A lone cysteine sits on the first helix of the target, an IrrE N-terminal-like domain-containing protein from Paucilactobacillus. It forms a small hydrophobic strip with an isoleucine and a methionine, beside several acidic residues, and the binder is a nanobody modelled against this surface.

Target sequence: MDDIVIDLCNYAMKHNIGFILTKHLDSSTVAAANTESRTIIVNTNYKDKRQIPLQFAHEIGHIVNGDHSMRALYFTPSRYGIELKANITALNLLAPYYLEDKPDEYVDVDSFMEMFAVPEHLRDAAEQVLYSND

Starting nanobody: QVQLQESGGGSVQAGGSLRLSCVASGSTFGIDLMDWYRQAPGKQRELVAGINTDGNTFYGDFVKGRFTISRDNAKNTVYLQMDSLKPEDTAVYYCAARQRPSRYRLRRYWGHGTQVTVSS

The predicted pose of the binder on its target:
Amino acid sequence: MDDIVIDLCNYAMKHNIGFILTKHLDSSTVAAANTESRTIIVNTNYKDKRQIPLQFAHEIGHIVNGDHSMRALYFTPSRYGIELKANITALNLLAPYYLEDKPDEYVDVDSFMEMFAVPEHLRDAAEQVLYSND
Amino acid sequence: QVQLQESGGGSVQAGGSLRLSCVASGSTFGIDLMDWYRQAPGKQRELVAGINTDGNTFYGDFVKGRFTISRDNAKNTVYLQMDSLKPEDTAVYYCAARQRPSRYRLRRYWGHGTQVTVSS
């Protein structure tokens, strides 16, 4: 189990978010949230292990952002609407792990995106998270 | 500067029980999540259970209600009650603690491990 995923579990618990981590789903099945029950399913058998923390953080973002849906909200890298907001929340949750002990001259969006397999069309969001903080 | 010491391991027959303890000492400010891992020979280390200072818990899939994690915050001690033990539970059990002294710093500490052996 990845250390970042375990830290996200603790974050979820402190925010009254339930989760199921399972290796028994197809390798292409992405994470999903039920906002009514505040429960997240994370596929630890997902094909790109680097992206599992992003998928989990994204679903946490839906719940902490107060998003509501009668249907499950699946991880999607959309740059619009509540999906973009969830992705920004997710990237903000992950940025400290990338920035840990890293000198400013070594911070660059390409390596951040590589660490978590961030989809390319979320590059602007990733840059906003890394370079516009105070 | 956190030291973790496990105890309570040993040999037991299948179906038996063991209770593991882990005491954290040293500069323990900022420790929140404490967890147990296990590693059998030739296998990857796997999460058994975790508990935070608020008493929230989670468990690995293989636990299936057989193990219970608990914590005494005043003593900086976590416990793992292991019931209905099976030979496949044979492993070295490690305590871990996660300390976040600041927003951008995360420290992880490991104990030395305690052997659990379950015979058929």
């Amino acid at each position: 189990m990845d250390d970042i995923v375990i830290d996200l579990c603790n974050y979820a618990m402190k925010h009254n978010i339930g989760f199921i981590l399972t290796k028994h789903l197809d390798s292409s099945t992405v994470a999903a949230a039920n906002t009514e029950s505040r429960t997240i399913i994370v596929n630890t058998n997902y094909k790109d292990k680097r992206q599992i923390p992003l998928q989990f953080a994204h679903e946490i973002g839906h719940i902490v952002n107060g998003d509501h849906s009668m249907r499950a909200l699946y991880f999607t890298p959309s740059r619009y609407g509540i999906e973009l907001k969830a992705n920004i929340t997710a990237l903000n949750l992950l940025a400290p792990y990338y920035l840990e002990d890293k000198p400013d001259e070594y911070v660059d969006v390409d390596s951040f995106m590589e660490m978590f397999a961030v989809p390319e069309h979320l590059r602007d969001a990733a840059e906003q998270v890394l370079y516009s903080n105070d | 500067q956190v030291q973790l010491q496990e105890s309570g391991g040993g040999s037991v027959q299948a179906g038996g029980s063991l209770r593991l303890s882990c005491v954290a000492s040293g500069s323990t400010f900022g420790i929140d999540l404490m967890d147990w891992y296990r590693q059998a020979p030739g296998k990857q280390r796997e999460l058994v259970a975790g508990i935070n200072t608020d008493g929230n818990t989670f468990y690995g899939d293989f636990v299936k209600g057989r193990f219970t994690i608990s914590r005494d915050n005043a003593k900086n001690t976590v416990y793992l009650q292991m019931d209905s033990l099976k030979p496949e539970d044979t492993a070295v059990y490690y305590c871990a603690a996660r300390q976040r002294p600041s927003r951008y710093r995360l420290r992880r500490y490991w104990g030395h491990g305690t052997q659990v052996t379950v015979s058929s």

Every structure and every verdict on binding here comes from computation, with no experiment behind it. Residues are numbered sequentially along each chain, without an antibody scheme.

At the start, CDR1 and CDR2 meet the target's first helix, while CDR3 spans from target Asp3 and Asp7 to the stretch between Pro96 and Asp101. Each mutant is made from, and compared with, the best design so far, called the baseline.

## Mutant 1: Y104W

Y104W, in CDR3, gives a poorer predicted binder. The tyrosine rests against target Pro96 and Leu99. The larger indole may fit that surface badly, but the mutant cannot be placed reliably, so its contacts are unknown.

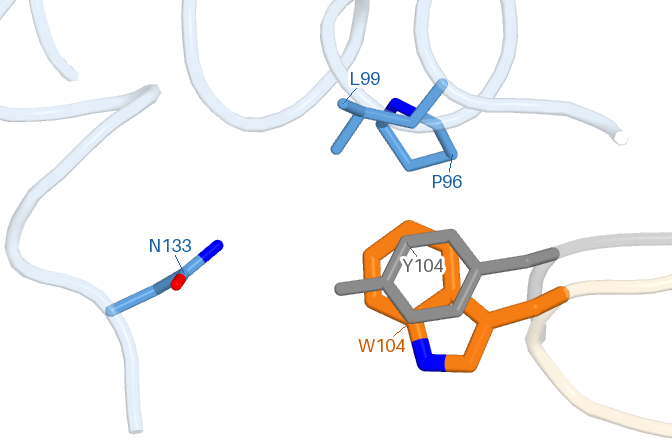
Y104W near target Pro96, Leu99 and Asn133, laid onto the baseline pose, with the old side chain gray, the new one orange and target residues blue. Here and below, any dashes link polar atoms that lie close in one sampled model; only those that persist from model to model count as bonds in the text.

## Mutant 2: R108Y

R108Y is predicted to be very harmful. This CDR3 arginine lies against target Asp3 and forms a salt bridge with it, which tyrosine cannot do. Losing the charge is a likely cause, although no trustworthy pose is available to check.

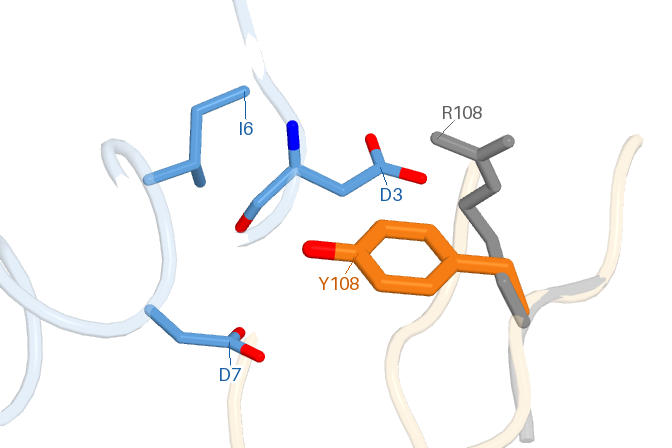
R108Y laid onto the baseline pose, with target Asp3, Ile6 and Asp7.

## Mutant 3: L106E

With L106E, the nanobody is a poorer predicted binder. Its Leu106 touches target Tyr97 and makes a backbone hydrogen bond to target Glu100. The mutant's placement is uncertain, but a carboxylate would plausibly be unwelcome between an aromatic ring and another acid.

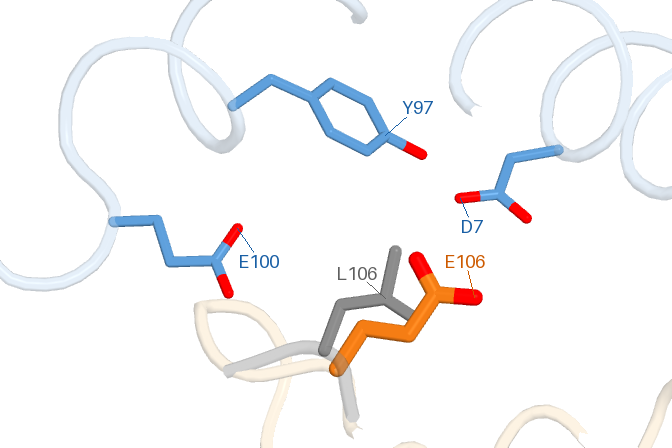
L106E with target Asp7, Tyr97 and Glu100.

## Mutant 4: N52Y

N52Y, in CDR2, makes a far poorer predicted binder. The asparagine hydrogen-bonds to target Asn10 and leans on Lys14. A tyrosine may be too large here, though the model settles on no dependable arrangement.

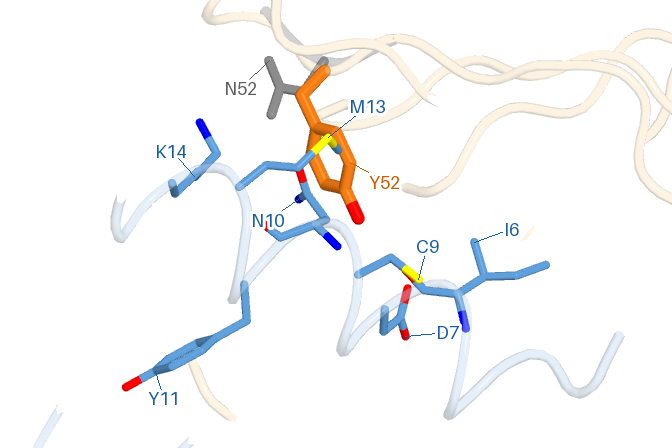
N52Y laid onto the baseline pose, with target residues including Asn10, Met13 and Lys14.

## Mutant 5: Y104R

Y104R is predicted to be helpful and enters the baseline. Where the tyrosine lay on target Pro96 and Leu99, the arginine hydrogen-bonds to the backbone of target Val129 and Leu130 and touches Asp134. Carbonyls near the end of a helix are natural partners for a guanidinium group, which may explain why arginine helps where tryptophan does not.

Binder Arg98 also rearranges, leaving target Asp3 and gaining contact with Tyr97 and a salt bridge to Glu100. Binder Asp32 now packs against target Lys14.

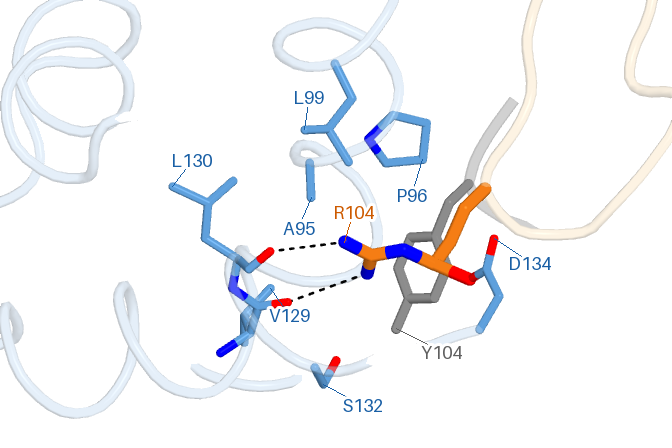
Y104R with the old binder laid onto the new pose, near target Pro96, Leu99, Val129, Leu130 and Asp134.

## Mutant 6: N56D

The N56D mutant is a poorer predicted binder. Both side chains rest on target Met13, but binder Asp32 loses its packing against target Lys14, while binder Arg98 regains a salt bridge to Asp3. Since the shape hardly changes, the cost may come from holding a charge against a nonpolar methionine.

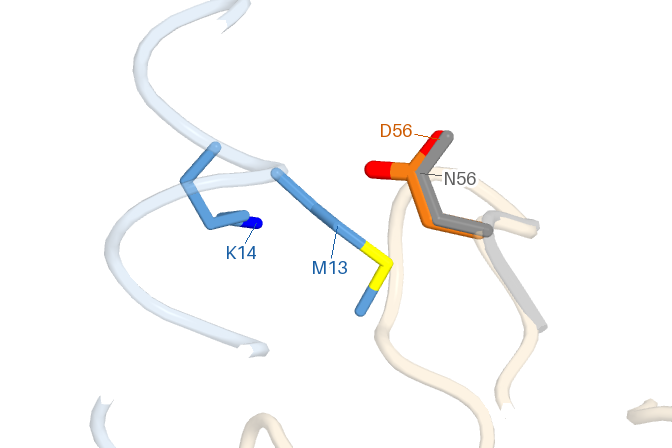
N56D beside target Met13 and Lys14.

## Mutant 7: T53S

T53S is predicted to be harmful. In the baseline, this CDR2 threonine hydrogen-bonds to target Lys14, whereas serine only grazes it. The hydroxyl is still there, so threonine's methyl group probably helps to orient it. Binder Arg98 again recovers its bridge to target Asp3, without making up the difference.

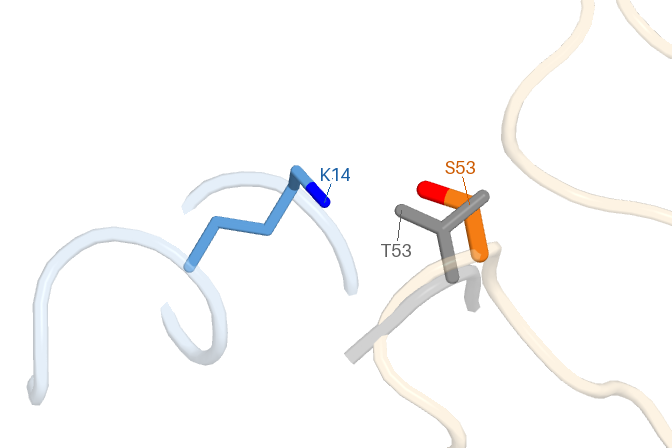
T53S next to target Lys14.

## Mutant 8: G30N

G30N, in CDR1, yields a much poorer predicted binder. Neither residue keeps a lasting contact with the target, and the one loss is binder Arg98's packing against target Tyr97. The contacts do not explain so large an effect; perhaps the loop needs glycine's backbone freedom.

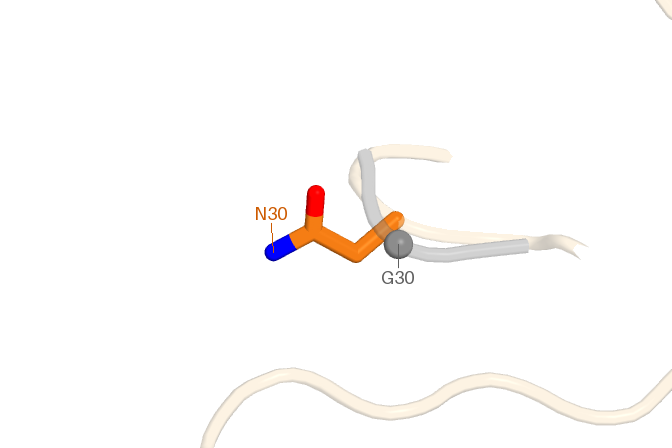
G30N, with no target residue close enough to draw.

## Mutant 9: P101L

P101L gives a better predicted binder and joins Y104R in the baseline. This CDR3 position makes no consistent target contact before or after. Elsewhere, binder Arg98 regains its salt bridge to target Asp3, but binder Tyr37 loses a hydrogen bond to that residue, and binder Asp35 approaches the like-charged target Asp7. These mixed changes leave the gain unexplained, although removing a proline may let the loop settle differently.

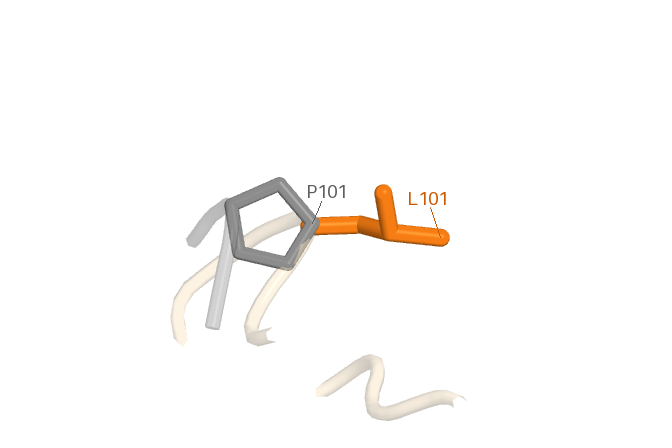
P101L, with no target residue within drawing range.

## Mutant 10: N52Y

Repeated on the updated baseline, N52Y is again predicted to be very harmful. The tyrosine trades the hydrogen bond to target Asn10 for packing, bonds to Asp7 instead, and the nanobody shifts.

CDR1 appears to pay for the move: its Asp32 loses both target Asn10 and Lys14, and its Leu33 leaves Asn10. New links from binder Asn56 to target Asn10, and from binder Arg105 to the target's Asp104 and Lys102 backbone, do not compensate.

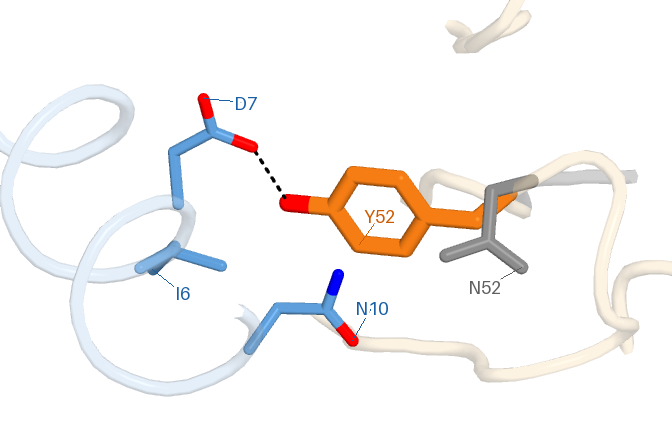
N52Y with the old binder laid onto the new pose, near target Ile6, Asp7 and Asn10.

## Mutant 11: F58W

F58W is predicted to be harmless but brings no clear gain, so Phe58 stays in CDR2. The phenyl ring covers target Ile6 and Met13, and the indole covers Cys9, Asn10 and Met13. One patch of aromatic packing seems to substitute for the other.

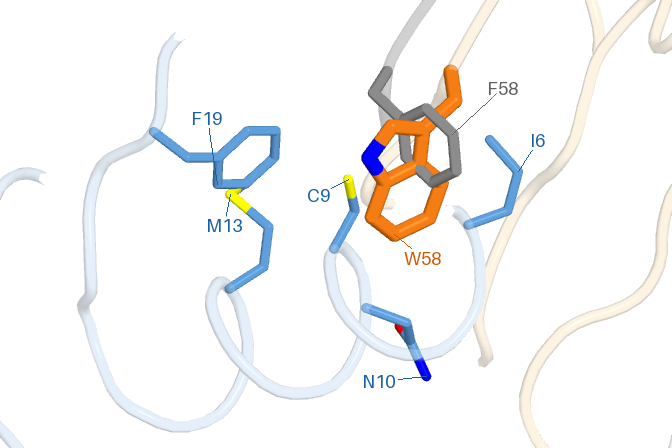
F58W with target Ile6, Cys9, Asn10, Met13 and Phe19.

## Mutant 12: N52L

N52L makes a better predicted binder and is carried forward. Leucine packs against target Asn10, where asparagine made a hydrogen bond, so that bond appears dispensable if a side chain of modest size fills the space.

Nearby shifts may contribute. Binder Tyr37 regains its hydrogen bond to target Asp3, and binder Leu33 moves from Asn10 to Asp3. Binder Asp35 exchanges its unfavorable neighbor, target Asp7, for Asp3, while binder Leu47 comes off target Ile6.

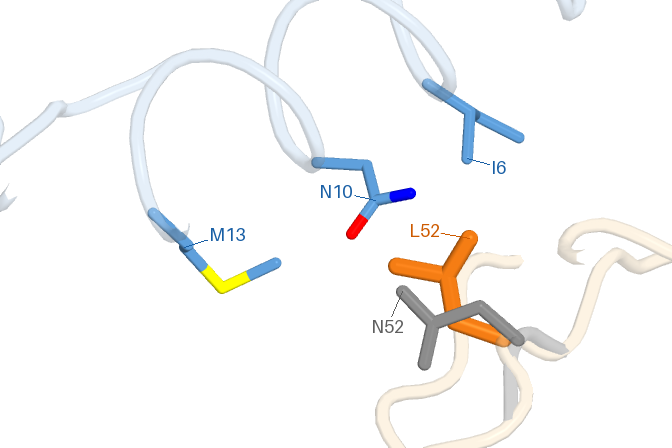
N52L with the old binder laid onto the new pose, near target Ile6, Asn10 and Met13.

## Mutant 13: L52W

L52W is predicted to be severely harmful. Leucine touches only target Asn10, while tryptophan reaches Ile6, Cys9, Asn10 and Met13, but with the nanobody in a different pose. Together with the tyrosine mutants, this suggests that a large ring at position 52 fits only by displacing the rest of the interface.

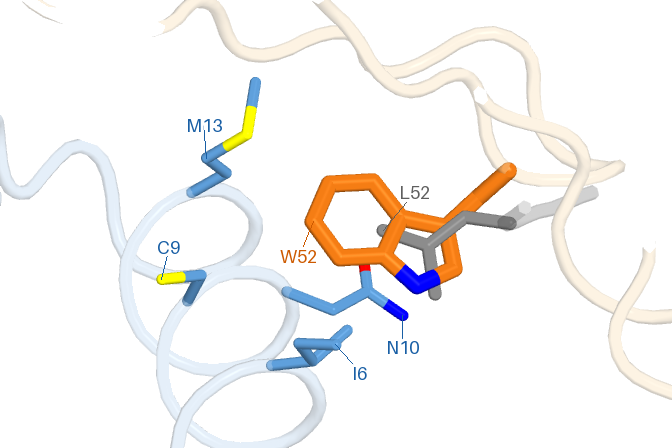
L52W with target Ile6, Cys9, Asn10 and Met13.

## Mutant 14: F58H

F58H produces a far poorer predicted binder. In this baseline the phenylalanine lies across target Ile6 and Cys9, and histidine keeps only Cys9. A smaller, more polar ring probably covers the hydrophobic strip badly, and a new backbone hydrogen bond from binder Arg108 to target Glu100 does not rescue it.

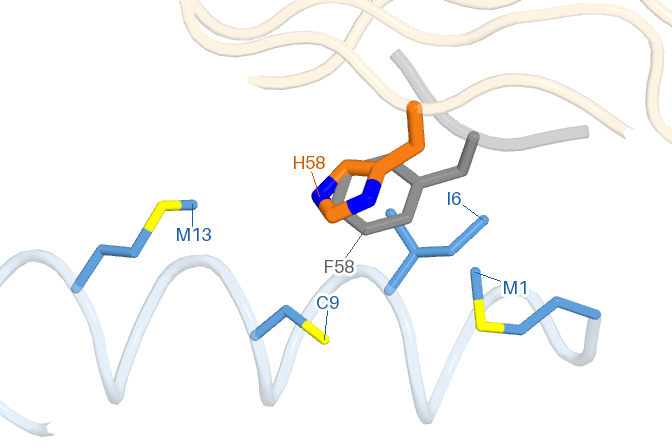
F58H with target Met1, Ile6, Cys9 and Met13.

## Mutant 15: F58I

F58I is predicted to be very harmful. Isoleucine keeps target Ile6 but loses Cys9. Binder Leu47 returns to target Ile6, the binder's Arg108 backbone bonds to target Glu100, and binder Leu33 leaves Asp3. Hydrophobicity alone seems insufficient at position 58, where the two tolerated residues both offer a broad, flat face.

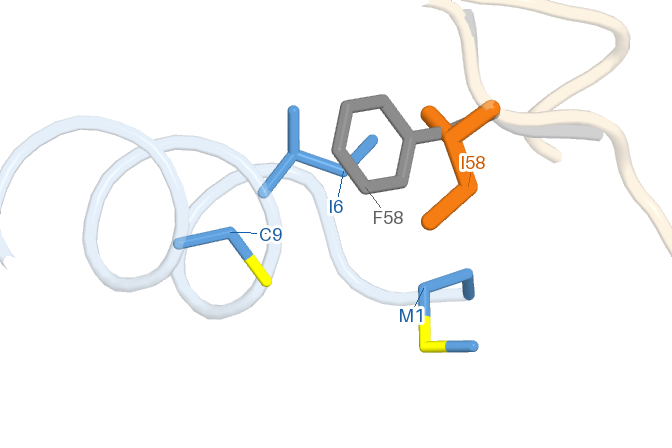
F58I with target Met1, Ile6 and Cys9.

## What the target wants

The best design carries N52L+P101L+Y104R. It is a far better predicted binder than the starting nanobody, and its interface is modelled with confidence.

Final sequence: QVQLQESGGGSVQAGGSLRLSCVASGSTFGIDLMDWYRQAPGKQRELVAGILTDGNTFYGDFVKGRFTISRDNAKNTVYLQMDSLKPEDTAVYYCAARQRLSRRRLRRYWGHGTQVTVSS

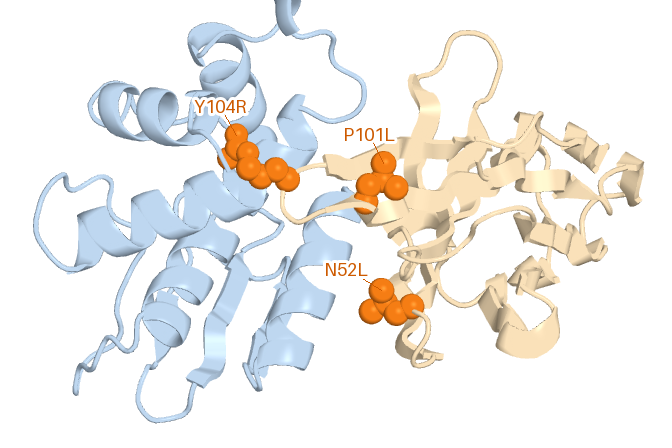
The final complex, with the target pale blue, the binder pale orange and the side chains of N52L+P101L+Y104R as orange spheres.

Along the target's first helix, the predictions favor a large, nonpolar aromatic at binder position 58, over the strip of Ile6, Cys9 and Met13, and a medium-sized aliphatic, leucine, at 52 against Asn10. They prefer neutral asparagine at 56 beside target Met13, and threonine over serine at 53. Binder Asp32 holds target Asn10 and Lys14, though no edit tests it directly.

In CDR3, they favor positive charge: Arg108 for target Asp3, and Arg104 for the backbone of target Val129 and Leu130. Binder Arg98, also untested, bridges target Asp3, Asp7 and Glu100. Position 106 suits a nonpolar residue against target Pro96 and Tyr97. Away from direct contact, glycine at 30 and leucine at 101 are preferred.

The changes predicted to be worth avoiding are bulky rings at 52, histidine or isoleucine at 58, acids at 56 or 106, and aromatics in place of the arginines at 104 and 108.